User: The target is a bacterial DUF35 domain-containing protein.

Target sequence: MQGKITPKPTVETAPYWEACRNHELLIQQCSTCHHFQFYPRLMCTKCTNRKMQWKRATGHGTVKSFTIVHRAISKVYQMEAPYVVALIQLEEGPTMMSNIIKCNLQAVEIGMKVKVEFETWSESMTVPQFTPV

Starting minibinder: GYSKEKVMEMIAFVPELFMERPELINDPEKTKELIKNSDKGFPEKYVSPEMQDEIIENTRDYFRLQYGLGQ

Reply: All structures and outcomes here are computed predictions, with no experimental check.

User: What does M8K+Q66R do to the starting binder?

Reply: It is predicted to improve binding and becomes the running best. In binder helix 4, Gln66 only grazes the target, whereas Arg66 lies against target Trp121 and hydrogen-bonds to Ser98, Asn99, Gln129 and the Pro128 backbone. In helix 1, Lys8 meets target Phe66 as methionine does. Arginine's reach may explain the gain, but neither edit is tested alone.

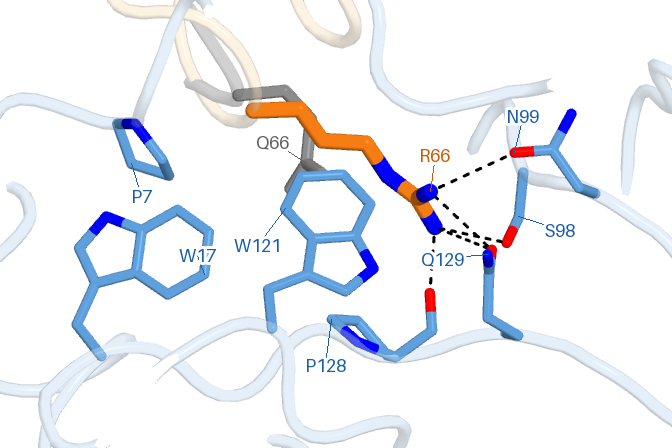
Q66R, with the old side chain gray, the new one orange and target residues blue, including Ser98, Asn99, Trp121 and Gln129. Each close-up shows one of several predicted models, with close polar atoms joined by dashes; a bond that most other predictions lack is treated as absent in the text.

User: What about T59I, in helix 4?

Reply: This variant comes out behind in the prediction, so Thr59 stays. Either side chain touches target Met97, but binder Glu54 loses its packing against target Thr95. Isoleucine's shape may shift how the helix sits.

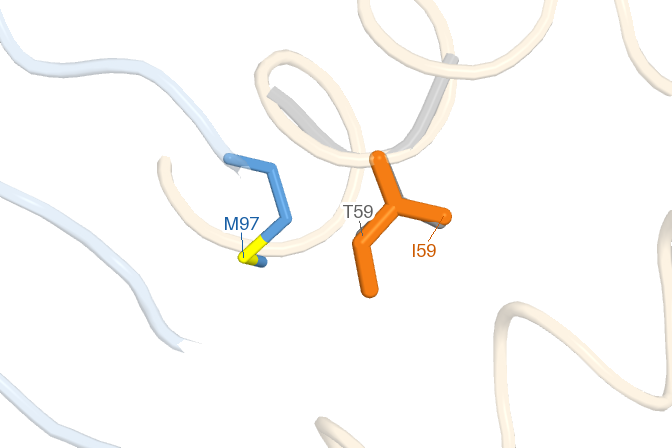
T59I beside target Met97.

User: And N58E, next door?

Reply: Predicted binding is about the same, and Asn58 is kept. Glutamate rests against target Leu87 and Thr95 just as asparagine does, and binder Glu16 picks up target Ile73. The added charge brings no apparent benefit.

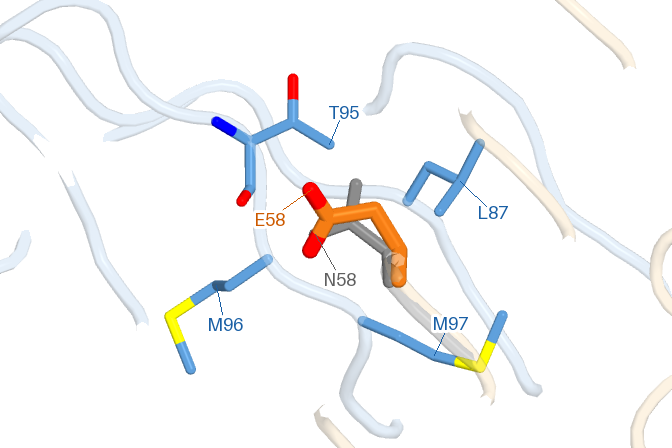
N58E with target Leu87, Thr95, Met96 and Met97.

User: How does Y62F fare, on the same helix?

Reply: It is predicted to stabilize the complex and joins the running best. The ring gives up its hydrogen bond to target Asn99, keeps Met97 and Ser98, and adds Met79. A less polar ring may suit those methionines, though contacts also shift elsewhere, including a new backbone hydrogen bond between binder Lys8 and target Thr67.

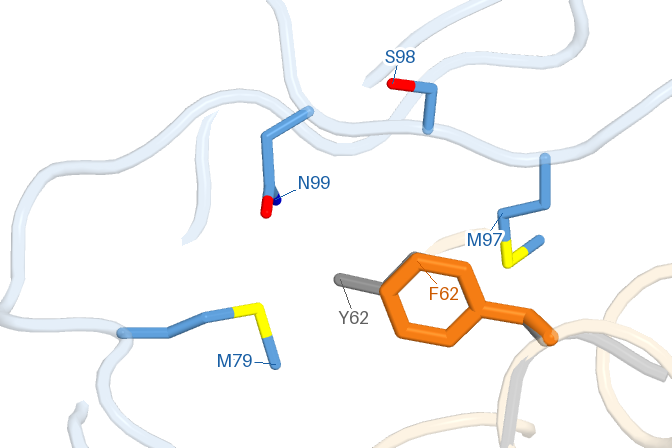
Y62F among target Met79, Met97, Ser98 and Asn99.

User: What happens with D61N?

Reply: The prediction is essentially level, so Asp61 remains in helix 4. Asparagine keeps the contact with target Tyr39 but loses the salt bridge to Arg41, suggesting that this charge pair contributes little.

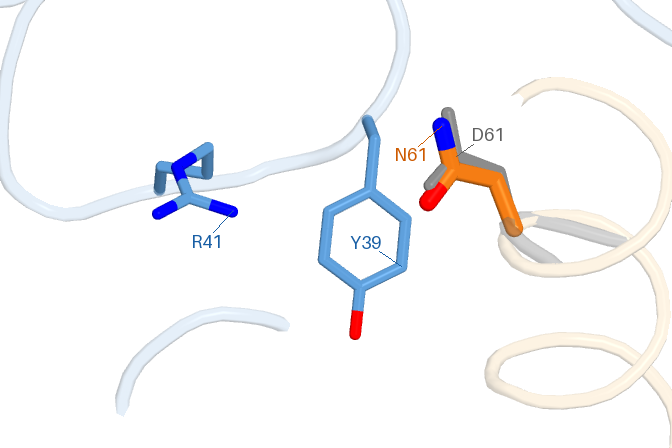
D61N near target Tyr39 and Arg41.

User: And I11L, in helix 1?

Reply: It gives a poorer predicted binder and is dropped. Leucine keeps target Ser65, Thr67 and Leu87 but trades Val85 for Phe66. Binder Ala12 also leaves target Thr67, and binder Gln71 loses a hydrogen bond to the target's Lys8 backbone. Moving the side chain's branch point may spoil the fit against these strands.

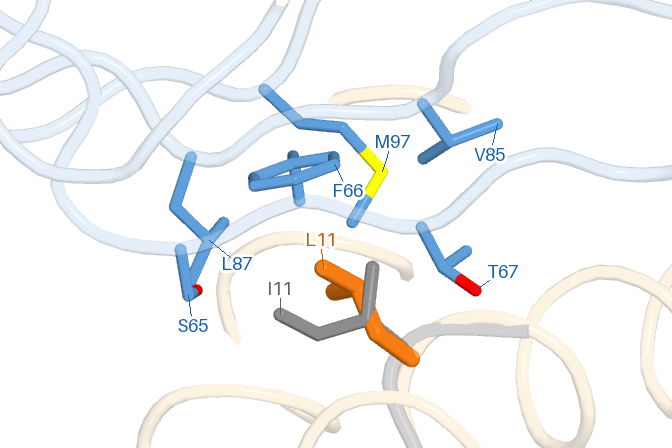
I11L against target Ser65, Phe66, Thr67, Val85 and Leu87.

User: What does F62S do?

Reply: It is predicted to impair binding severely, and Phe62 stays. The ring contacts target Met79, Met97 and Ser98, while with serine the binder cannot be placed reliably. A small polar group probably leaves this largely hydrophobic patch unfilled.

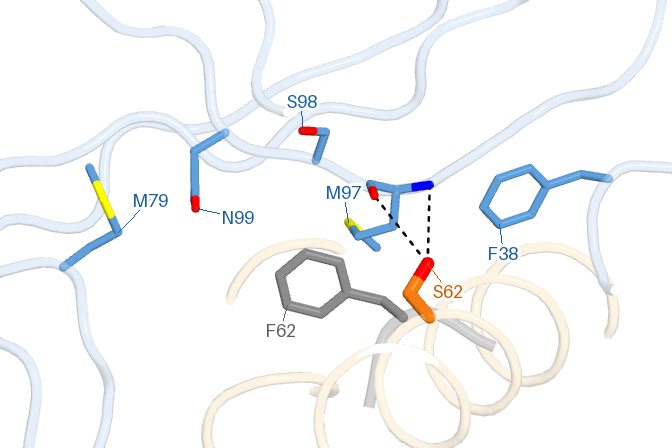
F62S with target Phe38, Met79, Met97, Ser98 and Asn99.

User: How about M19F+E20A, both in helix 1?

Reply: The pair comes out far behind in the prediction and is discarded. Met19 touches target Ile73 and Tyr77, with a backbone hydrogen bond to the latter, whereas Phe19 retains only the Tyr77 packing. Glu20 skims target Ile73, and Ala20 finds no lasting partner. Binder Phe62 and Phe63 lose contacts too. The loss cannot be assigned to either edit alone.

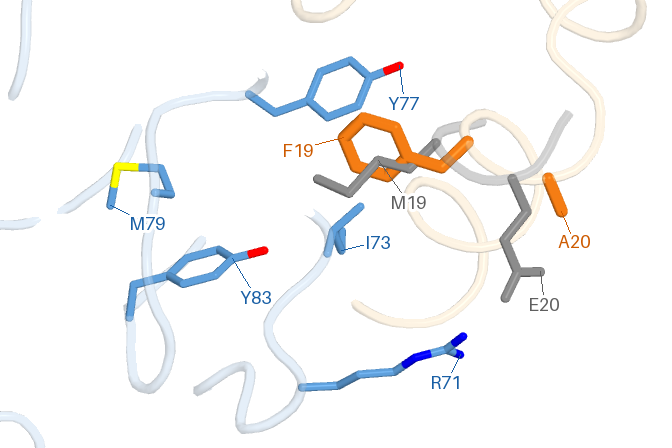
M19F+E20A near target Arg71, Ile73 and Tyr77.

User: And F63A, in helix 4?

Reply: It is predicted to destabilize the complex greatly, so Phe63 is retained. Its ring leans on target Tyr77, while alanine makes no persistent contact, and binder Ala12, Phe62 and Gln71 lose contacts as well. The aromatic bulk may help hold the binder in position.

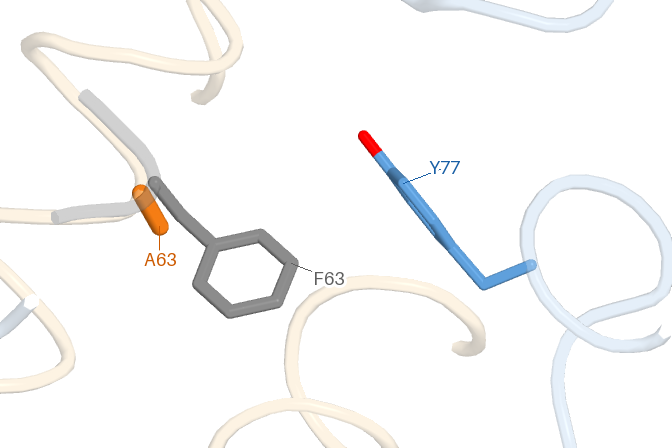
F63A beside target Tyr77.

User: What about L65M, further along that helix?

Reply: This is a much poorer predicted binder, and Leu65 stays. Leucine nestles among target Thr13, Tyr16, Trp17, Phe38, Tyr39 and Pro40. Methionine keeps all but Phe38, while binder Phe63 parts from target Tyr77. This aromatic pocket seems to prefer a compact, branched side chain to a flexible one.

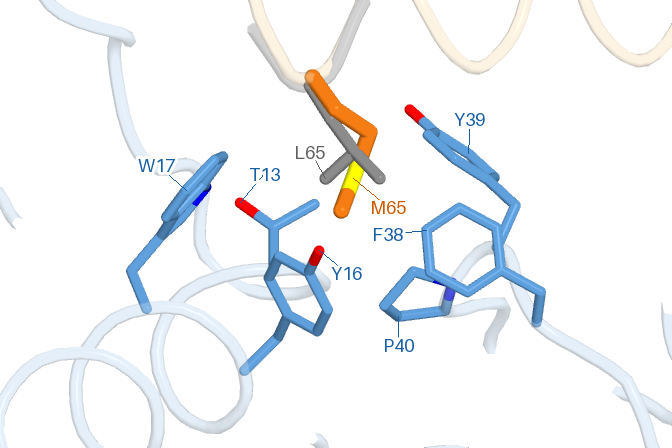
L65M among target Thr13, Tyr16, Trp17, Phe38, Tyr39 and Pro40.

User: How does P15I fare, in helix 1?

Reply: It comes out ahead in the prediction and is carried forward. Proline only brushes target Met97, whereas isoleucine settles against Val69 and Val85, and nearby binder Ile11 rearranges its contacts. Covering these hydrophobic strand residues plausibly helps, and removing proline may also steady the helix.

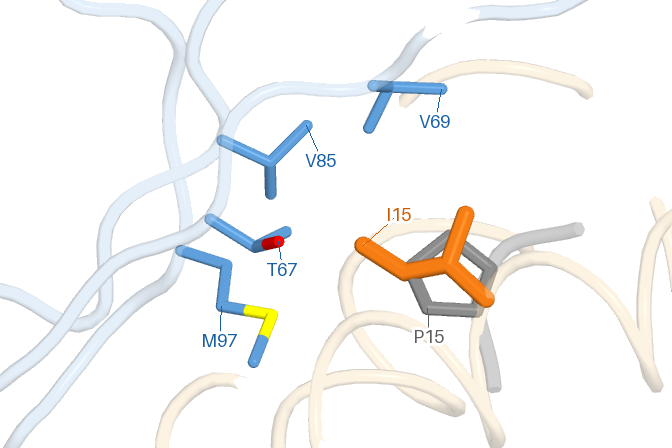
P15I with target Thr67, Val69, Val85 and Met97.

User: What does M19F+R66N do?

Reply: Predicted binding hardly moves, and neither edit is adopted. Phe19 keeps methionine's current contact with target Arg71 and adds Ile73. Asn66 still meets target Trp121 but loses the hydrogen bonds to Asn99, Gln129 and the Pro128 backbone. Those bonds may matter less than they appear to, or Phe19 may compensate.

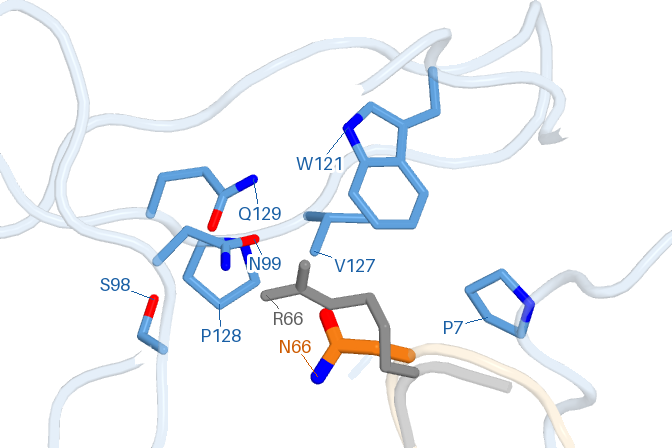
R66N near target Asn99, Trp121, Pro128 and Gln129.

User: And I11M?

Reply: It roughly ties with the running best in the prediction, so Ile11 stays. Methionine keeps target Ser65, Phe66, Thr67 and Met97 and adds Ala86 and Leu87. The extra packing may be offset elsewhere, as binder Arg60 approaches the like-charged target Arg41.

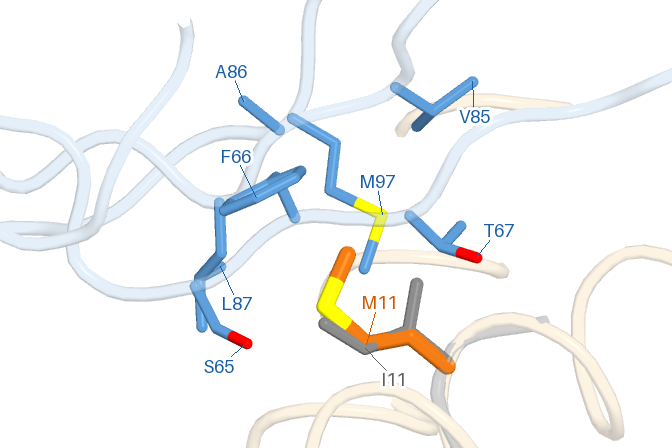
I11M against target Ser65, Phe66, Thr67, Ala86, Leu87 and Met97.

User: What if F62Y restores the tyrosine?

Reply: There is no clear predicted change, and Phe62 remains. Tyrosine keeps target Met97 and Ser98, adds Val85 and hydrogen-bonds to Asn99, while binder Ile11 loses some packing. Phenylalanine's earlier advantage may therefore depend on its surroundings, which now include binder Ile15.

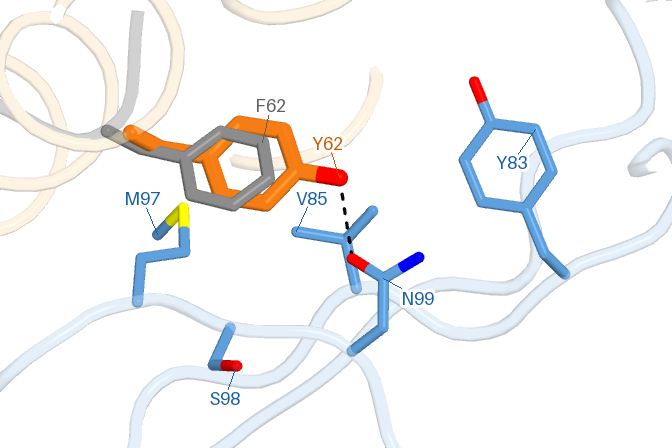
F62Y among target Val85, Met97, Ser98 and Asn99.

User: How about T59F?

Reply: This variant is an equivalent predicted binder and is not kept. The ring reaches target Val85 as well as Met97, but binder Ile11, Glu54 and Phe62 give up contacts. As with isoleucine, added bulk seems to come at the expense of other interface residues.

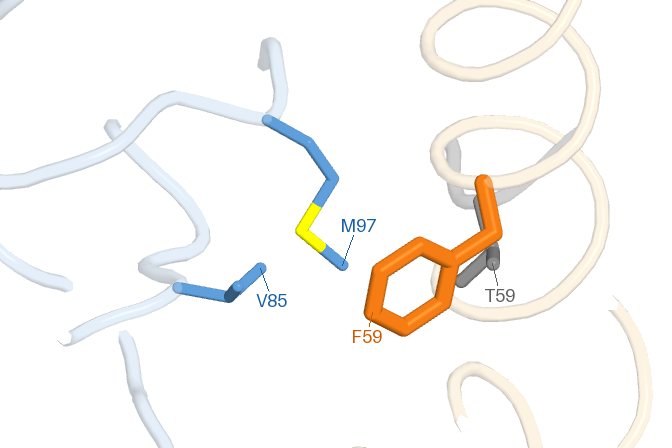
T59F beside target Val85 and Met97.

User: And I15V?

Reply: The two come out about even in the prediction, so Ile15 stays. The shorter valine scarcely reaches target Val69 and Val85, but binder Glu16 gains target Ile73, and binder Met19 and Phe63 gain target Tyr77. These contacts may compensate, or replacing proline may be what matters most.

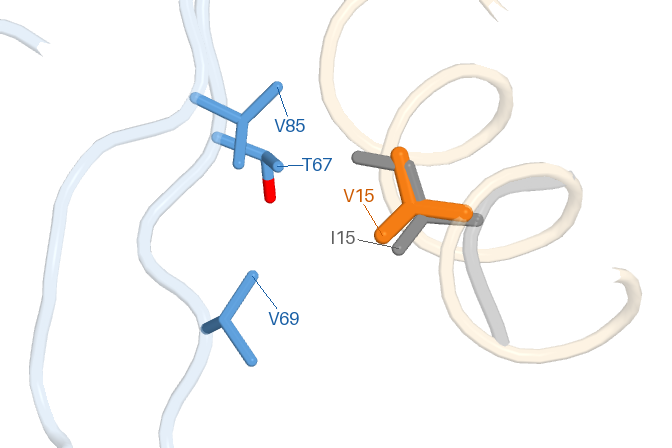
I15V with target Thr67, Val69 and Val85.

User: What happens with M19Q?

Reply: Predicted stability is much the same, and Met19 is retained. Glutamine exchanges target Arg71 for Ile73 and Tyr77, making a backbone hydrogen bond with Tyr77 and a hydrogen bond to Tyr83. This loop-facing position appears to accept a polar side chain too.

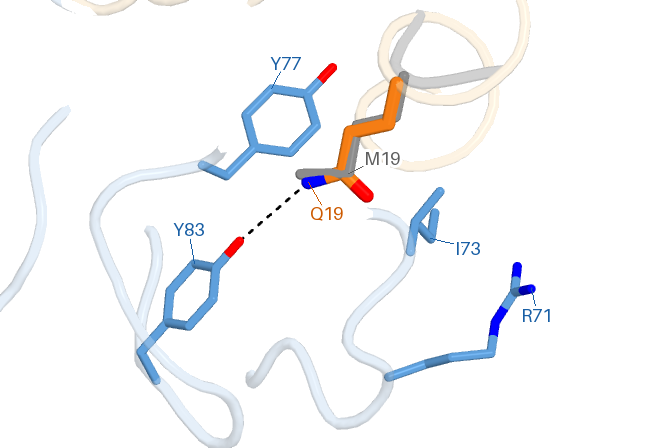
M19Q near target Arg71, Ile73, Tyr77 and Tyr83.

User: And L69K, in the loop after helix 4?

Reply: It makes little difference to predicted binding and is left out. Leucine has only a glancing contact with target Tyr77, as lysine does with Ile73 and Ser74, so the position looks peripheral.

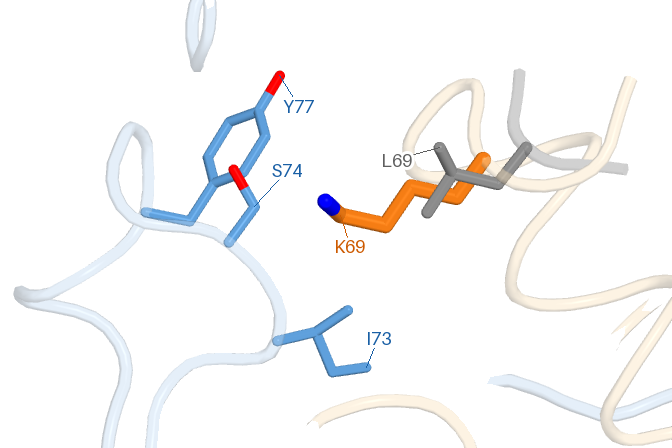
L69K near target Ile73, Ser74 and Tyr77.

User: Which design is best overall?

Reply: The one carrying M8K+P15I+Y62F+Q66R, which comes out far ahead of the start in the prediction and has a confidently modelled interface.

Final sequence: GYSKEKVKEMIAFVIELFMERPELINDPEKTKELIKNSDKGFPEKYVSPEMQDEIIENTRDFFRLRYGLGQ

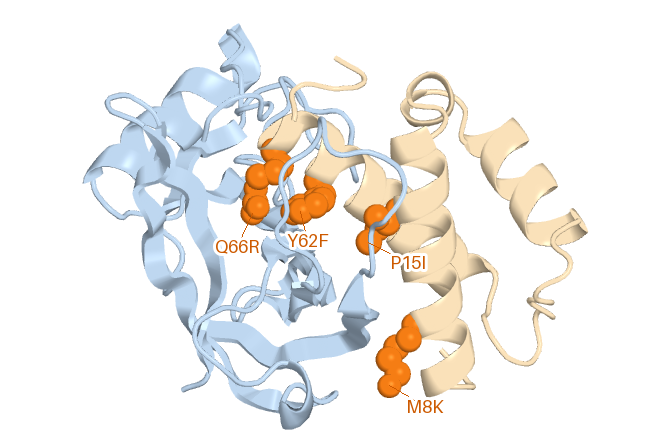
The final complex, with the target pale blue, the binder pale orange and the M8K+P15I+Y62F+Q66R side chains as orange spheres.

User: What does this target want from a binder?

Reply: The predictions favor well-fitted hydrophobic side chains on binder helix 4: leucine at 65 for the target pocket around Tyr16, Trp17 and Phe38, an aromatic ring at 62 over target Met97, and phenylalanine at 63, although its target contact comes and goes. On helix 1, they favor isoleucine or methionine at 11 and isoleucine or valine at 15, facing the target's strands.

Polar preferences are less certain. Binder Arg66 hydrogen-bonds to the target, and binder Glu16 and Glu20 pair with target Arg71 in the final model, but no variant isolates them. Binder positions 19, 58, 61 and 69 tolerate the single edits tried.

The predictions argue against removing the rings at binder positions 62 and 63, against methionine at 65, leucine at 11, isoleucine at 59 and proline at 15, and against the M19F+E20A combination.